The starting design was an antibody Fv modelled against an SHSP domain-containing protein from Clostridium. Its heavy chain (HC) lay across the target's strands, and its light chain (LC) mainly met the adjoining loops.

Target sequence: MKENLLDLNKLNKNKNPIINIVDKDKFYDIYIFLQDLTKEEILIKYVNNFLVLNLSLKSKENLLYKFKRIFYLKNVDIDRVQNSVHANLVYIKIPKGS

Starting design: VH: EVQLVQSGAEVKKPGSSVKVSCKASGGFKSPPIISWVRQAPGQGLEWMGGIFVRIGRTNYAQKFQGRVTITADESTSTAYMELSSLRSEDTAVYYCARHDLDYPDGVTSWGQGTLVTVSS VL: NFMLTQPHSVSESPGKTVTISCTRSSGSIGGGSIYWYQQRPGSAPTTVIYRNDKRPSGVPDRFSGSIDSSSNSASLTISGLKTEDEADYYCQSSDFSRILWVFGGGTKLTVL

Here is the predicted structure of the unmutated complex.
Amino acid sequence: MKENLLDLNKLNKNKNPIINIVDKDKFYDIYIFLQDLTKEEILIKYVNNFLVLNLSLKSKENLLYKFKRIFYLKNVDIDRVQNSVHANLVYIKIPKGS
Amino acid sequence: EVQLVQSGAEVKKPGSSVKVSCKASGGFKSPPIISWVRQAPGQGLEWMGGIFVRIGRTNYAQKFQGRVTITADESTSTAYMELSSLRSEDTAVYYCARHDLDYPDGVTSWGQGTLVTVSS
Amino acid sequence: NFMLTQPHSVSESPGKTVTISCTRSSGSIGGGSIYWYQQRPGSAPTTVIYRNDKRPSGVPDRFSGSIDSSSNSASLTISGLKTEDEADYYCQSSDFSRILWVFGGGTKLTVL
Repeated sequence: MKENLLDLNKLNKNKNPIINIVDKDKFYDIYIFLQDLTKEEILIKYVNNFLVLNLSLKSKENLLYKFKRIFYLKNVDIDRVQNSVHANLVYIKIPKGS
Repeated sequence: EVQLVQSGAEVKKPGSSVKVSCKASGGFKSPPIISWVRQAPGQGLEWMGGIFVRIGRTNYAQKFQGRVTITADESTSTAYMELSSLRSEDTAVYYCARHDLDYPDGVTSWGQGTLVTVSS
Repeated sequence: NFMLTQPHSVSESPGKTVTISCTRSSGSIGGGSIYWYQQRPGSAPTTVIYRNDKRPSGVPDRFSGSIDSSSNSASLTISGLKTEDEADYYCQSSDFSRILWVFGGGTKLTVL
């Protein structure tokens, strides 16, 4: 997979988002710390145990950055995925199926 | 729903340390962000620092950097704040406050407060 | 590295409306989520407004919050003032990505 085209890891000086994934019994938590960026759009797809996360992020200078990550996550209930945005923090709660 | 229960009042000598606990009762769907806030007699609320519990990431107010340590034990749903090198101006009520990231339940919950008295 | 400035005190008669301001010294007021807390003597604070303009369950609808980008400030408005509204009120800005809280200095509301 070519991830270098909008790779937020190329941003410098604490401007890069930090992603943490925590695997819990009933759900996965994804925390995205945007620092100086703000969320424009979140698109989440789930295909064959792959969670595809697409984010569109905007800088203070209104530059648009696209951020794509693919995670192998078993047993996702895609219809119950929730997200919330608290200014510069994105929280995605991904329930597991039964 | 979620209640924050703090450890009891403490009397400390200058130069010592205090560690206050904050236990979150009940379950919730996401980990909290726990902040520690103090209030000296007759004064306003002063933020000391906070912890993103599930990942252990912390930040401290510059005034307390080097003297405060905030930790959490997710297995017991308890956060801790330790303040070292105590002095008389550290006499205050110390609160924990929890920010729940689950929308719409993003309301801040407050502990009952813990009085710490620093006297010689 | 910014401050939130509130008036030290405000007063108003029962039944009237009061507005408490909260002005950010640098950076945009929208750079954090604004919370308002009520604190009565001897008690822990309680939340009356969260995420700029939302009321928790149990908070009367006469409490409202707003953001004004042009003055770089937040406001708490209490209409139909009652004597039980007499308390200290604090605004607070949350930057969740940096785990950073900033409190205003607090405003003593007197209902005469």

All structures and changes in binding were computed, with none measured in the laboratory. Numbering is sequential along each chain, and residues without an HC or LC label belong to the target.

HC Phe52 and HC Ile55 rested on Tyr31 and Phe33, flanked by salt bridges from HC Arg54 to Asp29 and from HC Glu74 to Lys24. HC Leu101 and LC Phe96 shared His86 and Leu89, while neighbouring residues of the third LC loop reached Asn88 and the stretch from Leu34 to Asp36.

The first step, LC S33L, replaced a serine that had no steady contact with the target. The change was predicted to enhance affinity and was kept. The leucine lay against His86 and Ala87, probably burying surface that the short, polar serine could not reach.

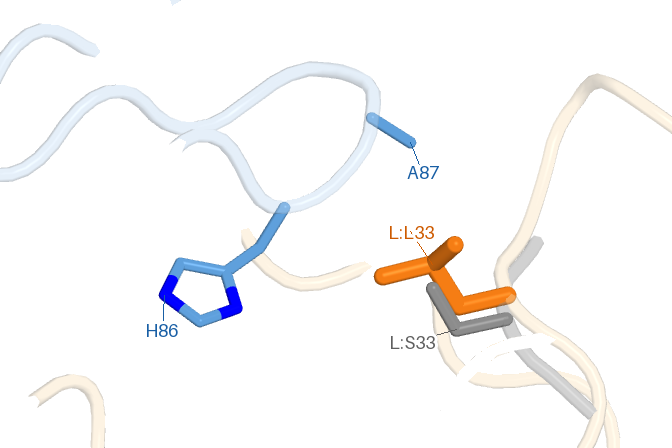
LC S33L is shown with the old side chain in gray, the new one in orange, and target His86 and Ala87 in blue. The close-ups each come from a single predicted structure, whose polar contacts are dashed; the discussion ignores those that don't recur across predictions.

LC F96Y added a hydroxyl to the ring touching His86 and Leu89. Carrying it, the binder was expected to bind much like the best design so far, and the change was not adopted. Tyrosine held the same contacts, suggesting that the hydroxyl was tolerated but added little.

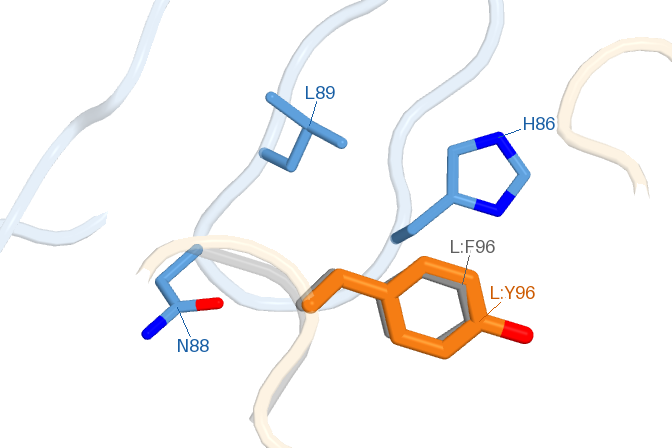
LC F96Y is shown beside target His86, Asn88 and Leu89.

LC R98H altered the arginine that leaned on Gln35 and formed a salt bridge with Asp36. Grafting it onto the best design so far greatly loosened the predicted grip. The variant could not be placed reliably. Histidine, shorter and mostly uncharged, was probably a poor partner for Asp36.

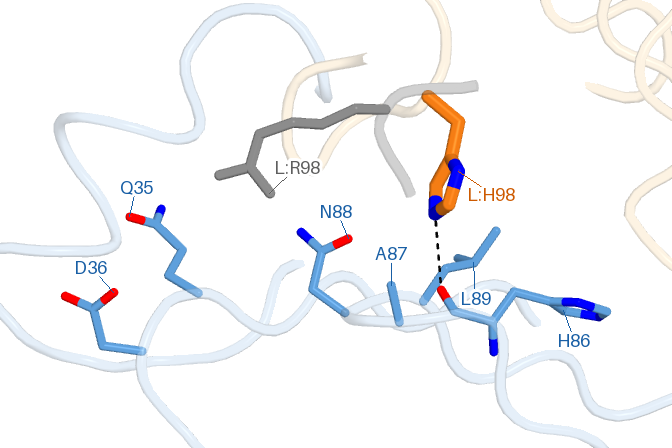
LC R98H is shown with target residues including Gln35 and Asp36.

LC G31W put a large ring where glycine had made no lasting contact. The change was computed to enhance affinity and was carried forward. The tryptophan lay against Lys60, and LC Arg98 gained a hydrogen bond to the Gln35 backbone. An indole can cover a lysine's aliphatic stem and attract its charge, which may explain the gain.

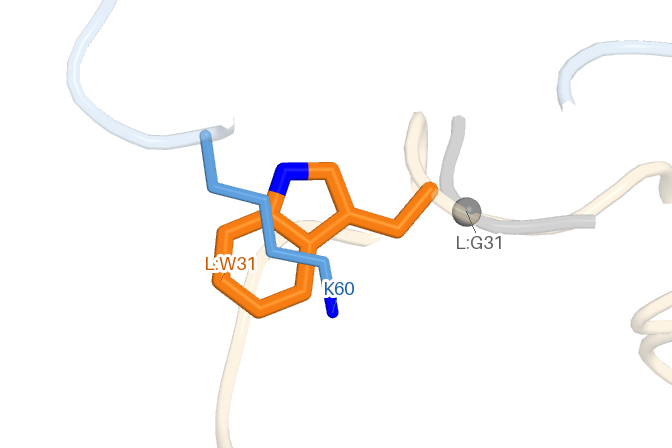
LC G31W is shown beside target Lys60.

LC S97Y replaced a serine that touched Phe33 and Asn88, hydrogen-bonded to the backbone of Leu34 and Gln35, and bonded to Asn88 through its own backbone. With this change, the binder was predicted to bind far worse than the best design so far. Tyrosine reached Ile18, Phe33 and Gln35 but lost those hydrogen bonds, and LC Arg98 left Gln35. The ring seemed too large for the site.

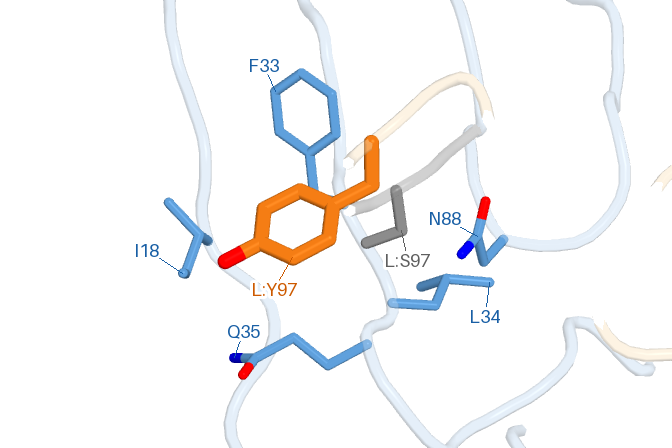
LC S97Y is shown among target Ile18, Phe33, Leu34, Gln35 and Asn88.

The next step combined LC D95T and LC R98G. The aspartate had hydrogen-bonded to Asn88, while the arginine had engaged Gln35 and Asp36, close to the like charge of Lys60. Together the changes sharply weakened the modelled grip, leaving no dependable structure. Loss of these polar links was a plausible cause, though the two effects could not be separated.

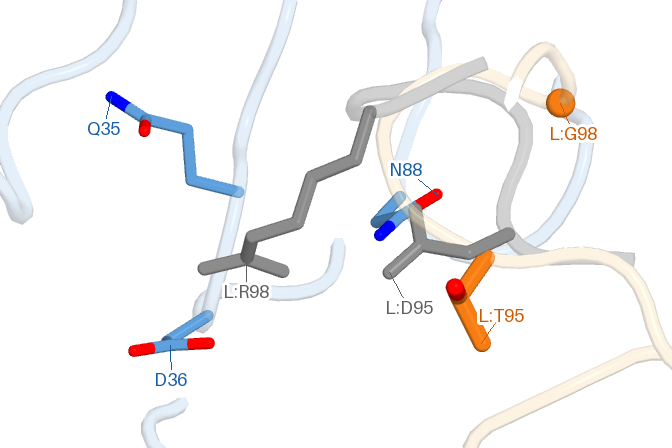
LC D95T and LC R98G are laid onto the earlier design's pose, beside target Gln35, Asp36 and Asn88.

HC F52W enlarged the ring resting on Tyr31 and Phe33. It was predicted to be a strongly affinity-reducing change. No trustworthy arrangement of the complex emerged, perhaps because the indole could not fit against the two target rings.

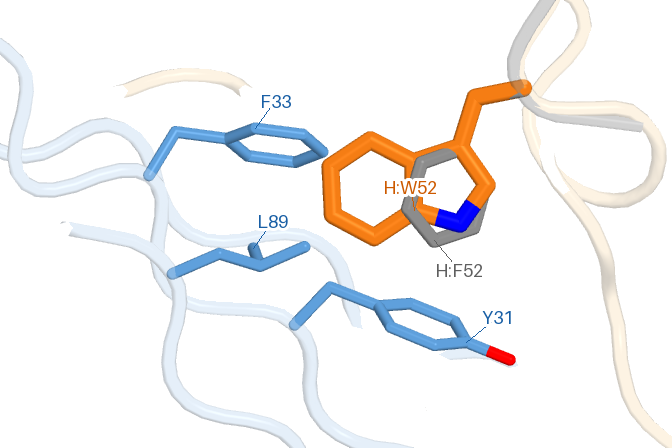
HC F52W is overlaid on the earlier design's pose, with target Tyr31, Phe33 and Leu89.

HC F52V shrank that same side chain, and came with HC Y103K, which replaced a tyrosine that only grazed Ser84. Carrying both, the binder was expected to bind better than the best design so far, and both were kept. Valine still touched Tyr31 and Phe33, whereas lysine found no steady partner. HC Arg54 gained contact with Phe27, and HC Pro31 left Tyr31. The heavy chain may have settled more comfortably, but neither change could be credited alone.

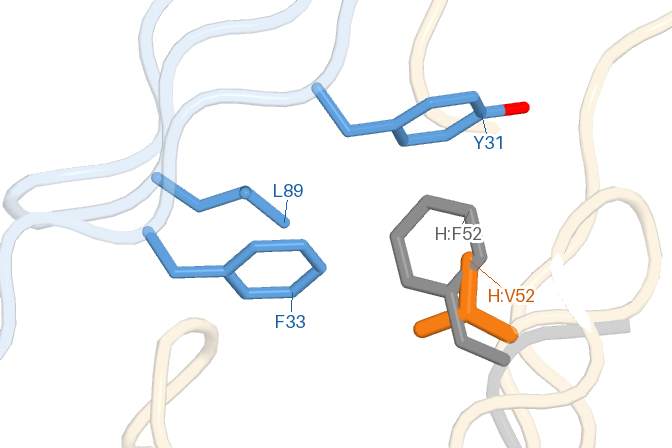
HC F52V is shown with target Tyr31, Phe33 and Leu89.

LC S97A removed the hydroxyl from the serine bonded to the Leu34 and Gln35 backbone. This left the predicted grip about the same, and serine was retained. Alanine lost those two bonds but still touched Phe33 and Asn88 and kept its backbone bond to Asn88. Small size therefore seemed to matter more than the hydroxyl.

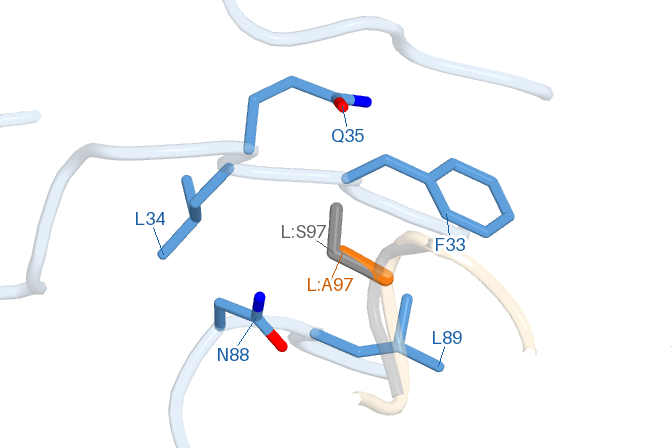
LC S97A is shown among target Phe33, Leu34, Gln35, Asn88 and Leu89.

HC V52L lengthened the valine on Tyr31 and Phe33, while LC S97D put a charge in the serine's place between Phe33, Gln35 and Asn88. The pair was computed to reduce affinity. Leucine kept the valine's contacts and aspartate most of the serine's, but LC Asp97 and LC Asp95 lacked the earlier hydrogen bonds to Asn88, and LC Arg98 no longer rested on Gln35. The carboxylate may have disturbed this loop, although the leucine could also have contributed.

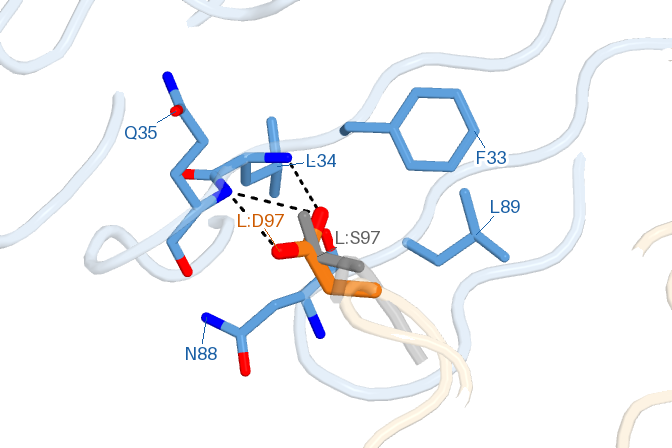
LC S97D is shown among target Phe33, Leu34, Gln35, Asn88 and Leu89.

HC I55P and LC R51K replaced an isoleucine lying on Asn20, Tyr31 and Phe33 and an arginine hydrogen-bonded to the Val85 backbone. With both, the binder was predicted to bind far worse than the best design so far, and its position was uncertain. Proline may have distorted its loop, or lysine may have fallen short of Val85.

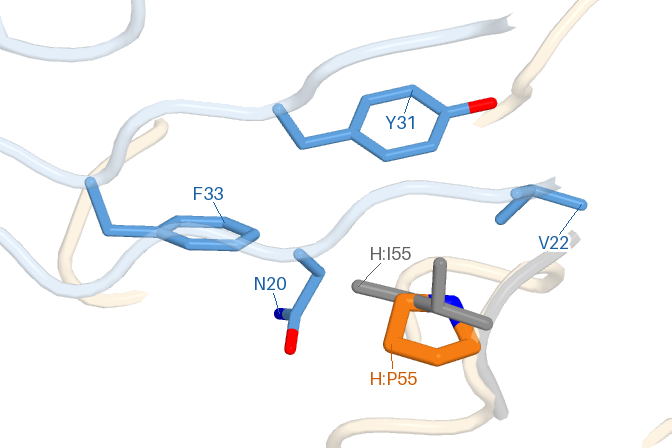
HC I55P is shown with target Asn20, Val22, Tyr31 and Phe33.

LC L33Y exchanged the leucine on His86 and Ala87 for an aromatic residue. Grafting it onto the best design so far loosened the modelled grip. Tyrosine touched the same pair, and LC Phe96 gained a backbone bond to Asn88, but LC Arg98 stopped resting on Gln35. These mixed shifts did not clearly explain the loss.

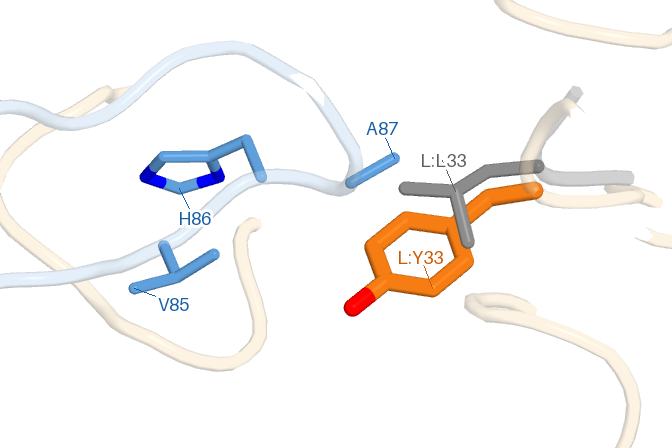
LC L33Y is shown beside target Val85, His86 and Ala87.

LC S97T added a methyl group to the serine touching Phe33 and Asn88. The change was predicted to reduce affinity. Threonine kept the serine's hydrogen bonds and added one to the Asn88 backbone, yet both it and HC Val52 lost Phe33, and LC Arg98 lost its packing against Gln35. Even this small branch appeared to crowd the site.

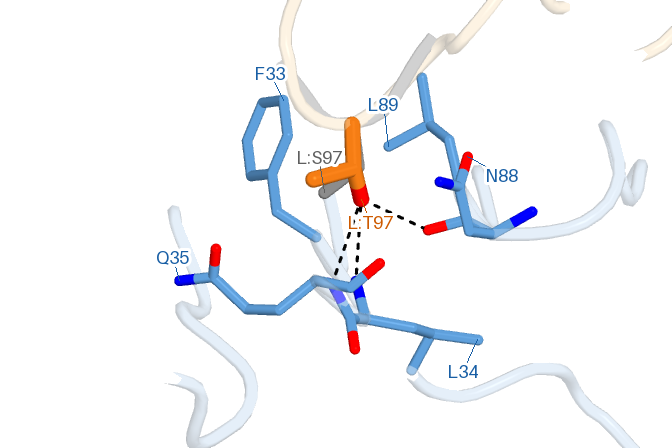
LC S97T is shown among target Phe33, Leu34, Gln35, Asn88 and Leu89.

LC F96H substituted a smaller, more polar ring for the phenylalanine on His86 and Leu89. Carrying it, the binder was expected to bind far worse than the best design so far. Both contacts survived, so they alone did not account for the drop. Burying an imidazole there may have been less favorable than burying the ring of phenylalanine or tyrosine.

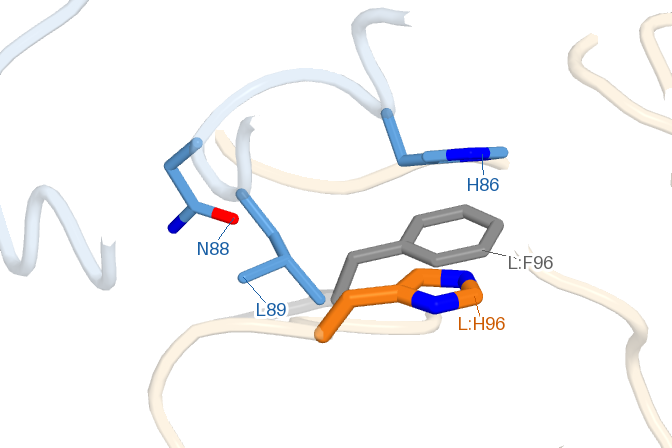
LC F96H is shown beside target His86, Asn88 and Leu89.

LC S97M placed a long, nonpolar side chain where serine had bonded to Leu34, Gln35 and Asn88. It greatly weakened the computed grip. Methionine touched Phe33, Gln35 and Asn88 without those bonds, and contacts were lost from HC Val52 to Phe33, LC Asp95 to Asn88, and LC Arg98 to Gln35. Crowding probably outweighed a salt bridge gained between HC Asp102 and Lys93.

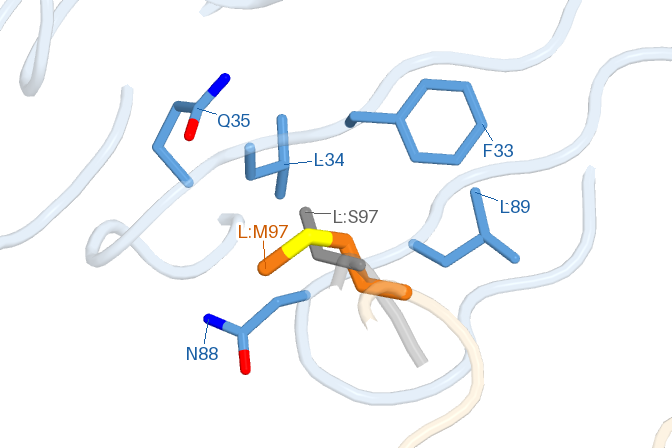
LC S97M is shown among target Phe33, Leu34, Gln35, Asn88 and Leu89.

HC D102Y and LC F96R changed the aspartate touching Tyr91 and the phenylalanine on His86 and Leu89. The combination was predicted to reduce affinity severely, and gave no reliable complex. A charge against Leu89 was a plausible cause, consistent with the histidine result, but the tyrosine's share remained unknown.

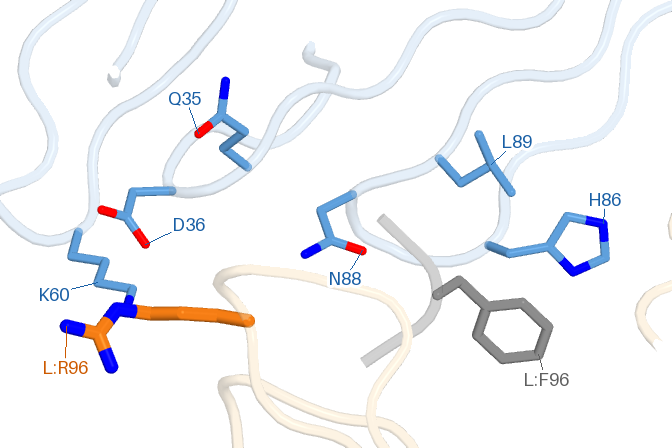
LC F96R is laid onto the earlier design's pose, with target residues including His86, Asn88 and Leu89.

The best design overall carried LC S33L, LC G31W, HC F52V and HC Y103K, and was predicted to bind far better than the start.

Final design: VH: EVQLVQSGAEVKKPGSSVKVSCKASGGFKSPPIISWVRQAPGQGLEWMGGIVVRIGRTNYAQKFQGRVTITADESTSTAYMELSSLRSEDTAVYYCARHDLDKPDGVTSWGQGTLVTVSS VL: NFMLTQPHSVSESPGKTVTISCTRSSGSIGWGLIYWYQQRPGSAPTTVIYRNDKRPSGVPDRFSGSIDSSSNSASLTISGLKTEDEADYYCQSSDFSRILWVFGGGTKLTVL

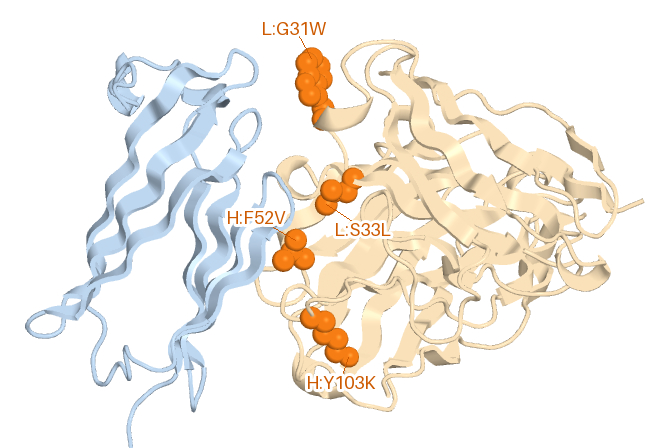
The whole final complex is shown with the target in pale blue, the binder in pale orange, and side chains that differ from the start as orange spheres.

The predictions favored nonpolar cover over two target patches. On Tyr31 and Phe33, HC Ile55 was joined by a compact HC Val52, tested only alongside HC Lys103, while tryptophan at HC 52 fared poorly. Around His86, Ala87 and Leu89, HC Leu101 was best accompanied by leucine at LC 33 and by phenylalanine or tyrosine at LC 96. At the target's loops, the predictions preferred LC Trp31 against Lys60, LC Arg98 paired with Asp36, and serine or alanine at LC 97 beside Asn88. They disfavored larger residues at LC 97, histidine and possibly arginine at LC 96, and loss of the long, positive side chain at LC 98.